# Design review: a minibinder against an ASCH domain protein

The surface this binder covers runs from an aromatic patch, bordered by a helix rich in charged residues, across to loops carrying arginine and tryptophan. It belongs to an ASCH domain-containing protein from Pseudomonadota.

Target sequence: MKALSILQPWAWLILRPDVTDPVARDALRAGGLIKPVENRRWATRFRGPLLIHAGKKWGREQREDLAFVRARFPEIELPEVFDLGGLVGSATVVDCVSDMDSPWFFGPFGFVLANQTALPRMIPYKGALGFFEVPDSMLQVA

The starting minibinder has 71 residues, forming two helices joined by a long loop rich in aspartate and tyrosine.

Starting sequence: QSIEEAIAIYIAFFRRRLLALIRFANGDYDDDDYDYDYDYDYSYEFLLYYYNNLAYKLYRWVLELLAKHRQ

In silico complex, binder last:
């Protein structure tokens, strides 16, 4: 299955593993509290199932990103510790846009996501630049 | 968080994104964070369009913050 490495806190904001009830998740999505897009400097024609890999990097830039999320979205209760360096969930890439009416779109391109589903726990896995392949057998170990 | 602190955080966030894009346009790459692809080529018109859209978002975010604070 195709995977994409996404740094925290963005992978968490896409998946929102803190809320599992479908009705509650629909309310979060309607309120703009689930990140519906991954920002990239490159465009893609890929559409379909995507594994979300949480990147291992957690440094000053990631803490500054966290500070931004706290300031812009004070209603989101962010975890103190994020999953790093593994598979954390899945989504469907449904579009690639250069503009989007979402507070989570920063651009210049956005991969529009649907059907976000968090794994119960992270499966440790090495990330890569761009899209990479994860054997389907890795998903059965979780 | 004071309003001034929140505005400073917003400005820092946008500045970092713009500087990263400018470095890329000038051939200065950092690919450790999975966010950059040095194979992609931008026109100056696209960079100006992107800058204007980010500036407008920053302006809107500050207005929303000020409106919330007056509650």
């Amino acid at each position: 299955m195709k995977a994409l490495s996404i740094l925290q806190p963005w992978a968490w904001l896409i998946l929102r593993p803190d809320v599992t009830d479908p009705v509650a998740r629909d309310a979060l999505r309607a309120g703009g509290l689930i990140k519906p897009v991954e920002n990239r400097r490159w465009a893609t024609r890929f559409r379909g199932p995507l594994l979300i890999h949480a990147g291992k990097k957690w440094g000053r830039e990631q803490r500054e990103d966290l500070a931004f999320v706290r300031a812009r979205f004070p209603e989101i209760e962010l975890p103190e510790v994020f999953d790093l360096g593994g598979l954390v969930g899945s989504a469907t890439v449904v579009d690639c846009v250069s503009d989007m009416d979402s507070p989570w779109f920063f651009g210049p391109f956005g991969f529009v996501l649907a059907n976000q589903t968090a794994l119960p726990r992270m499966i440790p896995y090495k990330g890569a630049l761009g899209f990479f392949e994860v054997p389907d057998s890795m998903l059965q170990v979780a | 968080q004071s309003i001034e602190e929140a505005i400073a955080i917003y400005i820092a966030f946008f500045r970092r994104r713009l500087l990263a894009l400018i470095r890329f346009a000038n051939g200065d790459y950092d690919d450790d964070d999975y966010d950059y692809d040095y194979d992609y080529d931008y026109s100056y018109e696209f960079l100006l369009y992107y800058y204007n859209n980010l500036a407008y978002k920053l302006y809107r975010w500050v207005l929303e913050l000020l409106a919330k604070h007056r509650q």

All structures and changes in binding described here come from computation, not measurement. Each step applies substitutions to the best design so far and is compared with it.

At the start, the binder's helices lie over target Phe68, Phe106 and Pro108, with salt bridges to the target's Glu64, Asp65, Arg72 and Glu75. The binder's loop reaches toward target Arg40, Arg41 and Trp42.

## Step 1: Tyr34Asp

The Tyr34Asp variant is predicted to bind about as tightly as the starting design. The loop tyrosine packs against target Ser5, Leu7, Gly55, Ala128 and Leu129 and makes a backbone hydrogen bond to Arg40. Aspartate only grazes target Arg41, Lys57 and Leu129, so the ring's many contacts appear dispensable. The starting design stays.

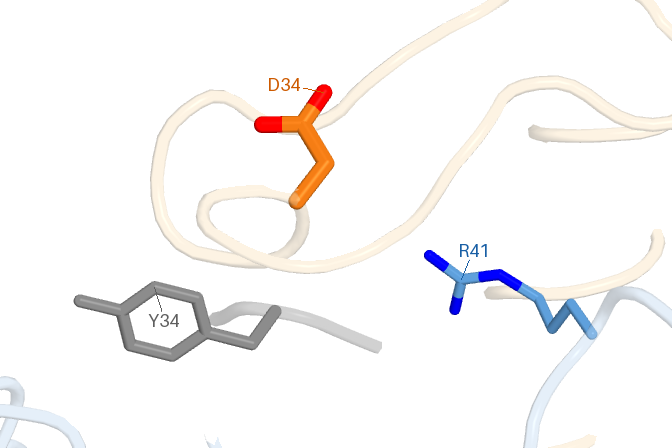
Tyr34Asp near target Arg41, with the old binder overlaid on the new pose, the old side chain gray, the new one orange and target residues blue. The close-ups each come from a single predicted structure, whose polar contacts are dashed; some don't hold up in repeat predictions, and the text doesn't count them.

## Step 2: Tyr10Trp

With Tyr10Trp, binding is likely to be comparable. Both rings sit on the first helix and cover target Phe68, Ala71 and Arg72, but tryptophan lacks tyrosine's hydrogen bond to the Ala71 backbone. Aromatic packing may matter more here than that bond. Tyrosine is retained.

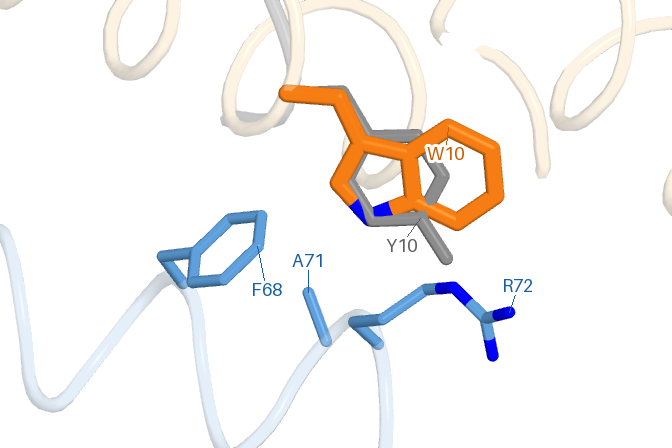
Tyr10Trp beside target Phe68, Ala71 and Arg72.

## Step 3: Leu54Lys

Leu54Lys weakens predicted binding. Leucine, on the second helix, only brushes target Phe106, whereas lysine packs against it and hydrogen-bonds to its backbone. Sheltering a charge beside an aromatic patch may cost more than the bond returns, and binder Tyr34 also loses some contacts. Leucine stays.

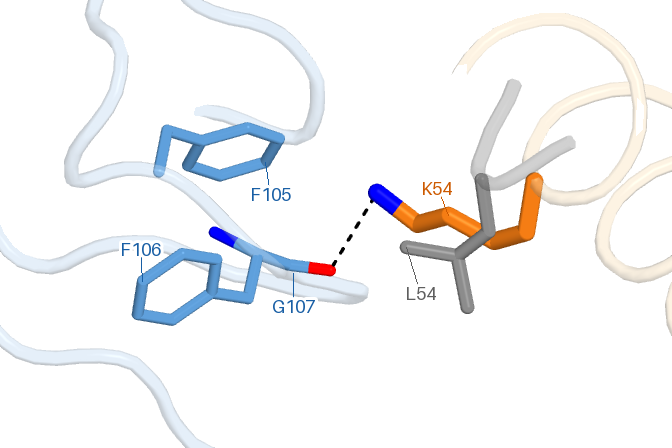
Leu54Lys beside target Phe105, Phe106 and Gly107.

## Step 4: Tyr36Phe

Introducing Tyr36Phe leaves the computed affinity essentially unchanged. This loop tyrosine has only a glancing contact with target Arg41; without the hydroxyl, the ring packs against target Leu129. The pairing suits two nonpolar side chains but seems to add little, and it is not adopted.

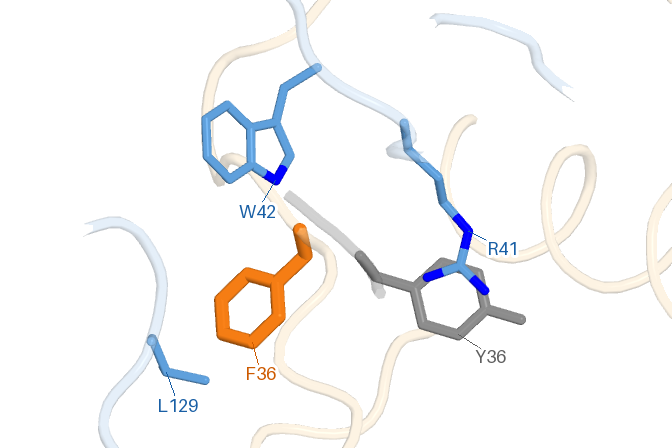
Tyr36Phe with target Arg41, Trp42 and Leu129.

## Step 5: Asp37Trp

For Asp37Trp, predicted affinity stays level. The loop aspartate already lies against target Trp42, and tryptophan keeps that contact while reaching Gly130. The position appears to tolerate bulk without rewarding it, so aspartate remains.

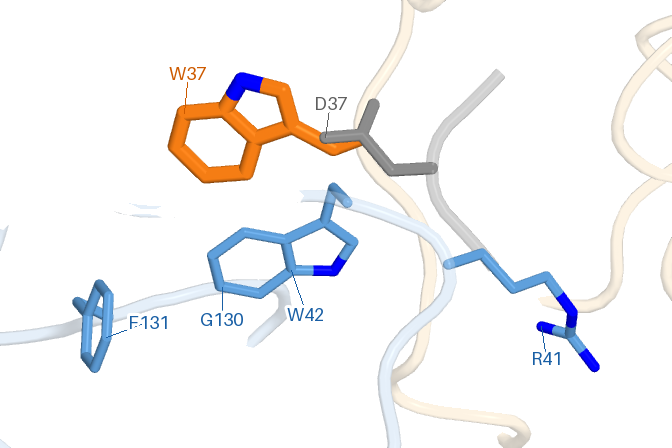
Asp37Trp with target Arg41, Trp42, Gly130 and Phe131.

## Step 6: Phe13Val

The Phe13Val variant is predicted to bind less tightly. From the first helix, phenylalanine touches target Trp10, Phe68 and Phe106, while valine reaches only Phe68. Binder Arg17 also loses its hydrogen bond to the target's Gly107 backbone. A short side chain probably leaves this aromatic cluster underfilled, and phenylalanine is kept.

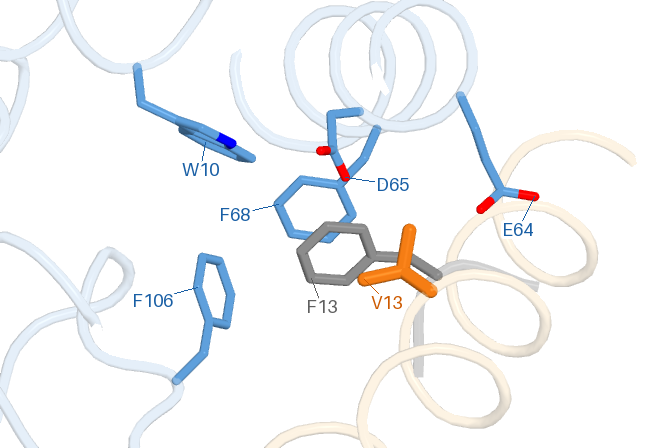
Phe13Val among target Trp10, Glu64, Asp65, Phe68 and Phe106.

## Step 7: Asp35Tyr

If Asp35Tyr is made, binding is expected to improve. Aspartate's backbone hydrogen bond to target Arg41 gives way to a ring packed against target Trp42. Elsewhere in the loop, binder Asp30 forms a salt bridge with that arginine and Asp33 packs against it, while Tyr34 loses contacts. The benefit may come from this rearrangement as much as from the ring. Tyr35 is carried forward.

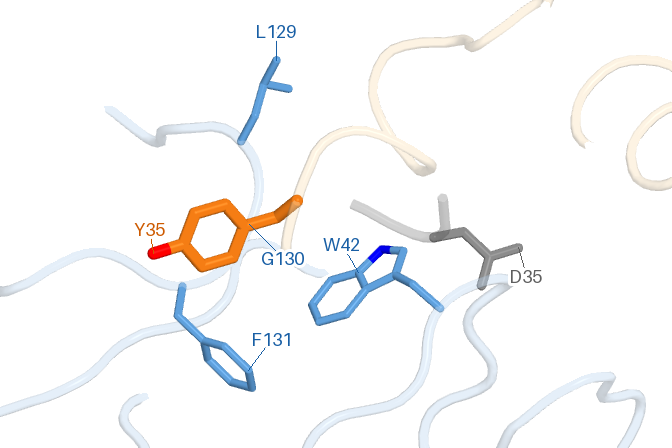
Asp35Tyr with target Trp42, Leu129, Gly130 and Phe131, the old binder overlaid on the new pose.

## Step 8: Tyr36Pro

Tyr36Pro strengthens predicted binding. In the rearranged loop, tyrosine packs against target Trp42 and Phe131; proline keeps only Trp42. Binder Tyr34 gains target Gly130 and binder Tyr38 gains target Arg45, although Tyr35 leaves the tryptophan. Proline restricts the backbone, so it may help by shaping the loop. This becomes the best design so far.

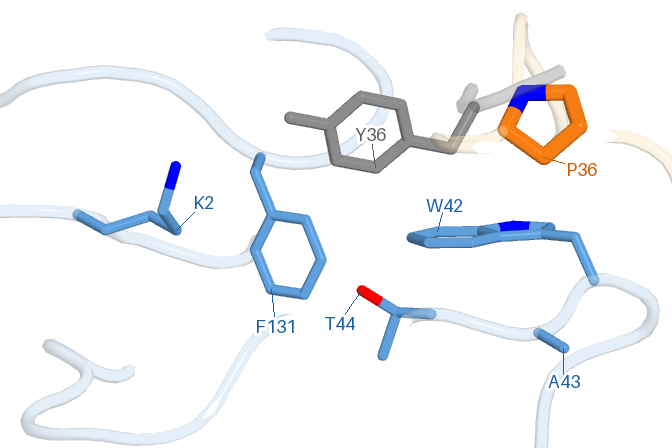
Tyr36Pro near target Trp42, Ala43, Thr44 and Phe131.

## Step 9: Tyr34Asp

Introducing Tyr34Asp into the revised loop leaves modelled affinity about the same. Tyrosine's packing on target Leu129 and Gly130 is replaced by a salt bridge to Arg40, plus hydrogen bonds and packing with Trp42. Binder Tyr38 meanwhile loses target Ala43 and Arg45, so gains and losses may cancel. The substitution is not kept.

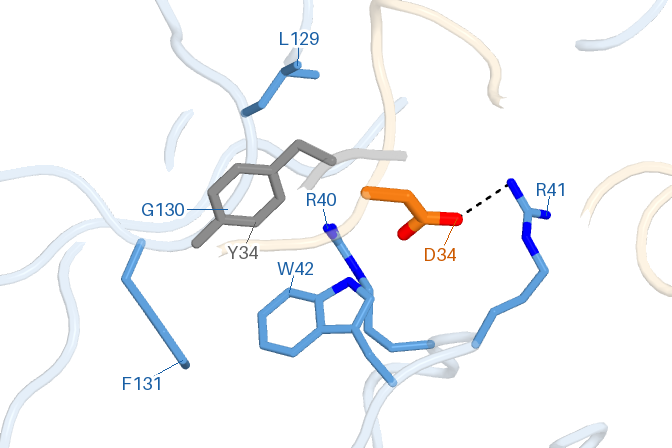
Tyr34Asp with target Arg40, Trp42, Leu129 and Gly130.

## Step 10: Leu21Glu, Asp31Phe, Asp32Tyr and Tyr49Lys

With Leu21Glu, Asp31Phe, Asp32Tyr and Tyr49Lys together, predicted affinity holds steady. On the first helix, Glu21 gains a salt bridge to target Arg41 but loses leucine's contact with Pro108. In the loop, Tyr32 trades a salt bridge to target Lys57 for packing on Ser5, Ile6, Leu7 and Arg40, with hydrogen bonds to the last two. Binder positions 31 and 49 remain peripheral. Opposing effects could be hidden in the set, and none of it is adopted.

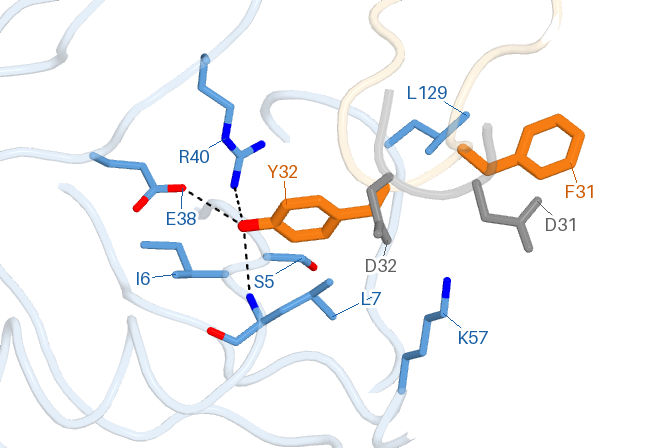
Asp32Tyr and Asp31Phe with target Ser5, Leu7, Arg40, Lys57 and Leu129.

## Step 11: Phe24Tyr, Asp32Gly, Pro36Asp and Leu58Ile

The variant carrying Phe24Tyr, Asp32Gly, Pro36Asp and Leu58Ile is predicted to bind less tightly. Tyr24 still meets target Arg41, Asp36 still meets target Trp42, and binder position 58 stays off the interface. Gly32 loses packing on target Leu7 and the salt bridge to target Lys57, while binder Asp31 approaches the like-charged target Glu61. Adding glycine and removing proline may loosen the loop, but no single cause is isolated. The set is dropped.

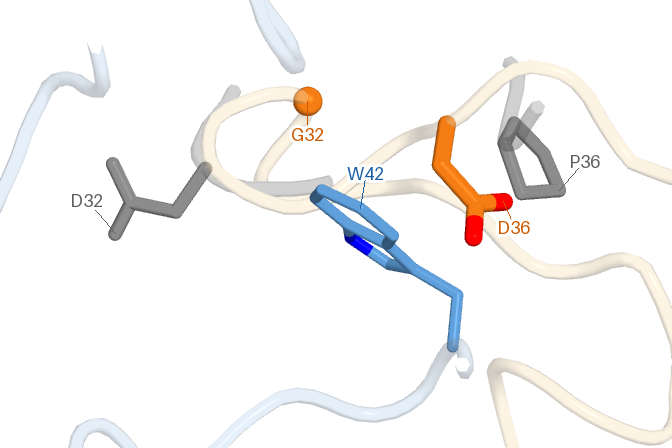
Asp32Gly and Pro36Asp with target Trp42, the old binder overlaid on the new pose.

## Step 12: Tyr34Asp, Asp37Glu, Tyr38Gly and Tyr59Glu

If Tyr34Asp, Asp37Glu, Tyr38Gly and Tyr59Glu are combined, binding is likely to be comparable. Asp34 again pairs with target Arg40 and Trp42, and the longer Glu37 packs against target Trp42 and Phe131. Gly38 gives up tyrosine's packing on target Ala43, Thr44 and Arg45, which may offset those gains. Binder position 59 makes no steady contact either way. The best design so far is unchanged.

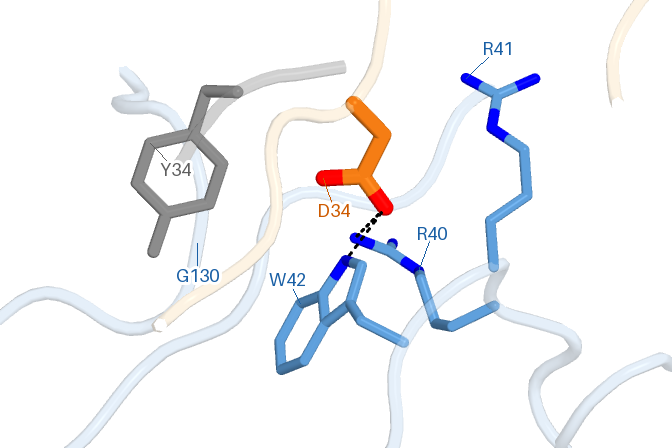
Tyr34Asp with target Arg40, Arg41, Trp42 and Gly130, the old binder overlaid on the new pose.

## Step 13: Leu21Phe

Leu21Phe strengthens modelled binding. Both side chains pack against target Arg41 and Pro108, but a flat ring plausibly fits better against arginine's guanidinium group and the proline ring. On the second helix, binder Tyr49 and Lys57 gain hydrogen bonds to the target backbone at Ser98 and Ser102, while binder Tyr50 loses its bond to target Phe106. Phe21 is carried forward.

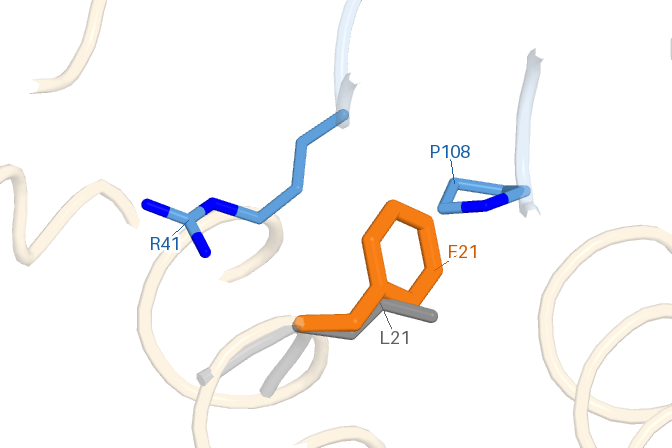
Leu21Phe beside target Arg41 and Pro108.

## Step 14: Arg17Lys, Phe24Tyr, Phe46Leu and Lys57Phe

Introducing Arg17Lys, Phe24Tyr, Phe46Leu and Lys57Phe sharply decreases predicted affinity. Lys17 forms a salt bridge with target Asp65, abandoning arginine's packing on Phe106 and bond to the Gly107 backbone. Leu46 loses target Pro108 and Phe109. Phe57 packs against target Phe105 and Phe106 but cannot make lysine's hydrogen bonds to the Ser102 and Phe105 backbone. Tyr24 keeps target Arg41. Several helix anchors on one target segment go at once, which likely explains the drop, though their shares are unknown. None is kept.

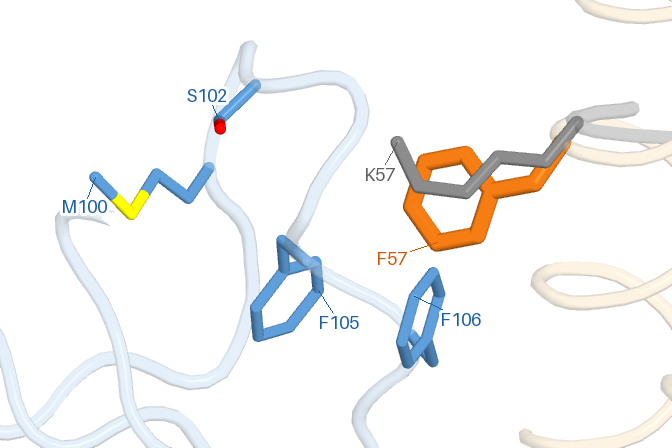
Lys57Phe with target Met100, Ser102, Phe105 and Phe106.

## Step 15: Ala20Ser

For Ala20Ser, computed affinity stays level. Alanine on the first helix just grazes target Arg41, and serine adds a hydrogen bond to it, while binder Tyr49 loses its bond to target Ser98. A bond that competes with water may bring little net gain. Alanine is retained.

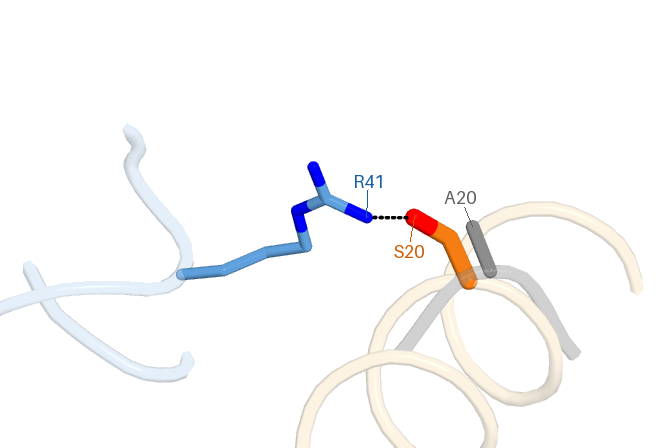
Ala20Ser beside target Arg41.

## Step 16: Ala12Leu

The Ala12Leu variant is predicted to bind far less tightly. Alanine has no steady target contact, and with leucine the complex cannot be modelled with confidence, so contacts cannot explain the result. One possibility is that the larger side chain crowds the first helix against the target near Glu64 and Asp65. Alanine stays.

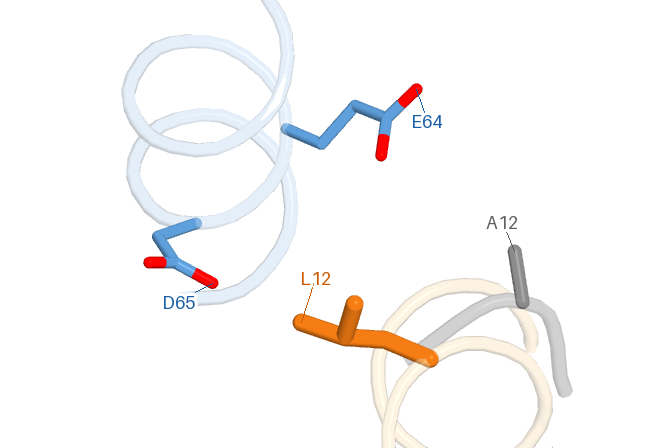
Ala12Leu near target Glu64 and Asp65, the variant overlaid on the earlier design's pose.

## Step 17: Ala20Ser, Tyr34Asp, Tyr38Met and Leu47Ile

If Ala20Ser, Tyr34Asp, Tyr38Met and Leu47Ile are made together, binding is expected to improve. Ser20 hydrogen-bonds to target Arg41, and Asp34 replaces glancing contacts with a salt bridge to target Arg40 and a hydrogen bond to Trp42. Met38 keeps target Arg45 and adds Ala43; binder position 47 stays off the interface. Binder Phe24 and Asp37 also come to rest on target Trp42.

Ser20 and Asp34 each make little predicted difference alone in earlier steps, and the other two are never tested singly, so the credit belongs to the group. All four are carried forward.

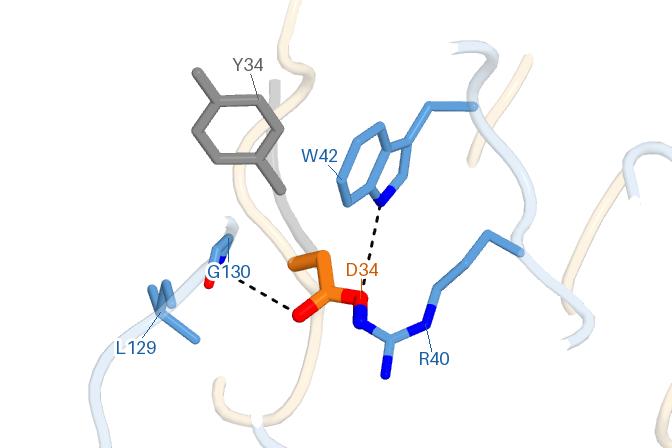
Tyr34Asp with target Arg40, Trp42, Leu129 and Gly130.

## Step 18: Asp31Glu

Asp31Glu leaves predicted binding much as it is. The loop aspartate has no steady partner, and glutamate only just reaches target Leu129. Keeping the charge at a peripheral position would be expected to matter little. Aspartate remains.

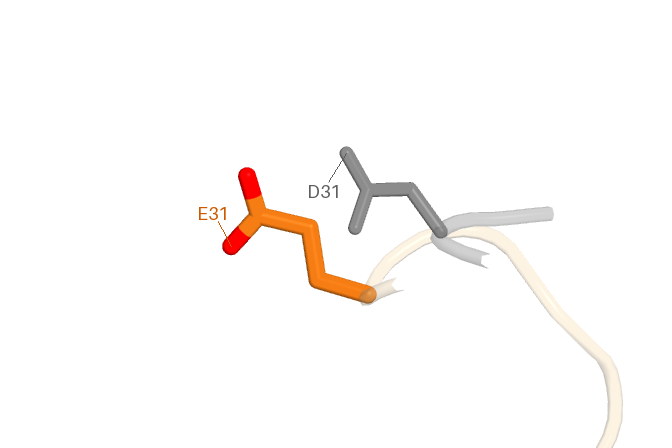
Asp31Glu, with no target residue close enough to be drawn.

## Step 19: Phe24Met, Asp32His, Asp34Glu and Asp37Leu

Introducing Phe24Met, Asp32His, Asp34Glu and Asp37Leu greatly decreases modelled affinity. Met24 keeps target Arg41 but loses Trp42, and His32 loses the salt bridge to target Lys57. Glu34, despite keeping its charge, leaves target Arg40 and Trp42. Leu37 retains target Trp42 but loses Phe131 and the hydrogen bond to Thr44. The loop's polar network appears to unravel, though no one substitution can be blamed. The set is discarded.

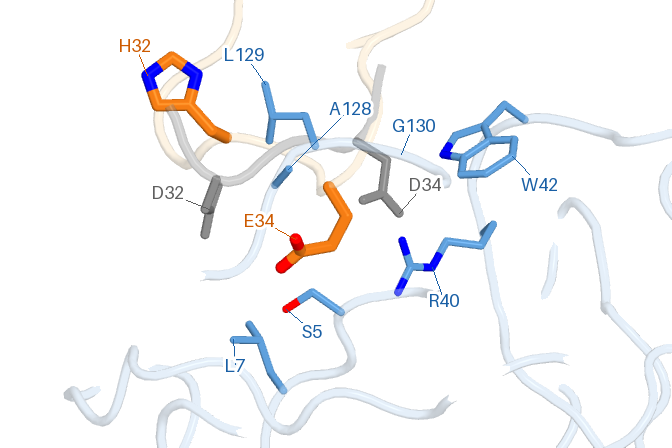
Asp34Glu and Asp32His with target Ser5, Leu7, Arg40, Trp42 and Leu129.

## The best design and what the target favors

The best design overall comes from step 17 and carries Ala20Ser, Leu21Phe, Tyr34Asp, Asp35Tyr, Tyr36Pro, Tyr38Met and Leu47Ile. It is predicted to bind far better than the starting design, with a confidently modelled interface.

Final sequence: QSIEEAIAIYIAFFRRRLLSFIRFANGDYDDDDDYPDMDYDYSYEFILYYYNNLAYKLYRWVLELLAKHRQ

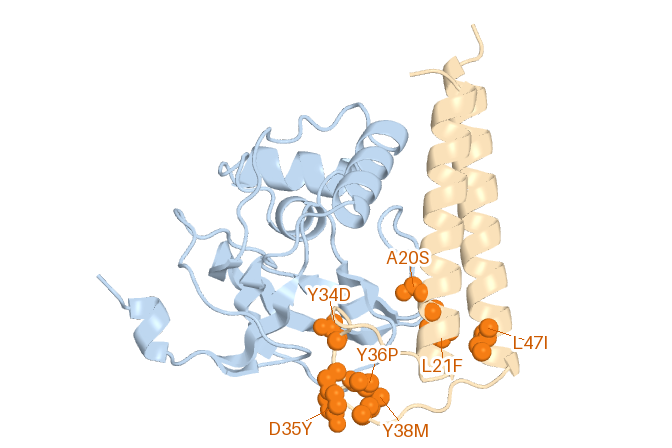
The final complex, with the target pale blue, the binder pale orange and side chains that differ from the start shown as orange spheres.

On the helices, the predictions favor aromatic rings: binder Phe13 among target Trp10, Phe68 and Phe106, binder Phe21 against target Arg41 and Pro108, and tyrosine or tryptophan at binder position 10. Binder Arg17, Phe46 and Lys57 seem worth preserving for their hold on the target from Ser102 to Phe109, although they are tested only as a group. Binder Arg16, Trp61 and Glu64 also sit in the interface but are never varied.

In the loop, the predictions favor binder Tyr35 and Pro36, possibly for the shape they give it. The best design also directs binder Asp32, Asp33 and Asp34 at target Lys57, Arg41 and Arg40 respectively, with binder Asp37 bonded to target Thr44. The evidence supports this arrangement as a whole more than any single bond.

The predictions argue against leucine at binder position 12, valine at 13, lysine at 54, and replacing several helix anchors or loop aspartates at once. An added contact alone is a poor guide: they favor filling the aromatic patch while keeping the loop fitted around target Arg40, Arg41 and Trp42.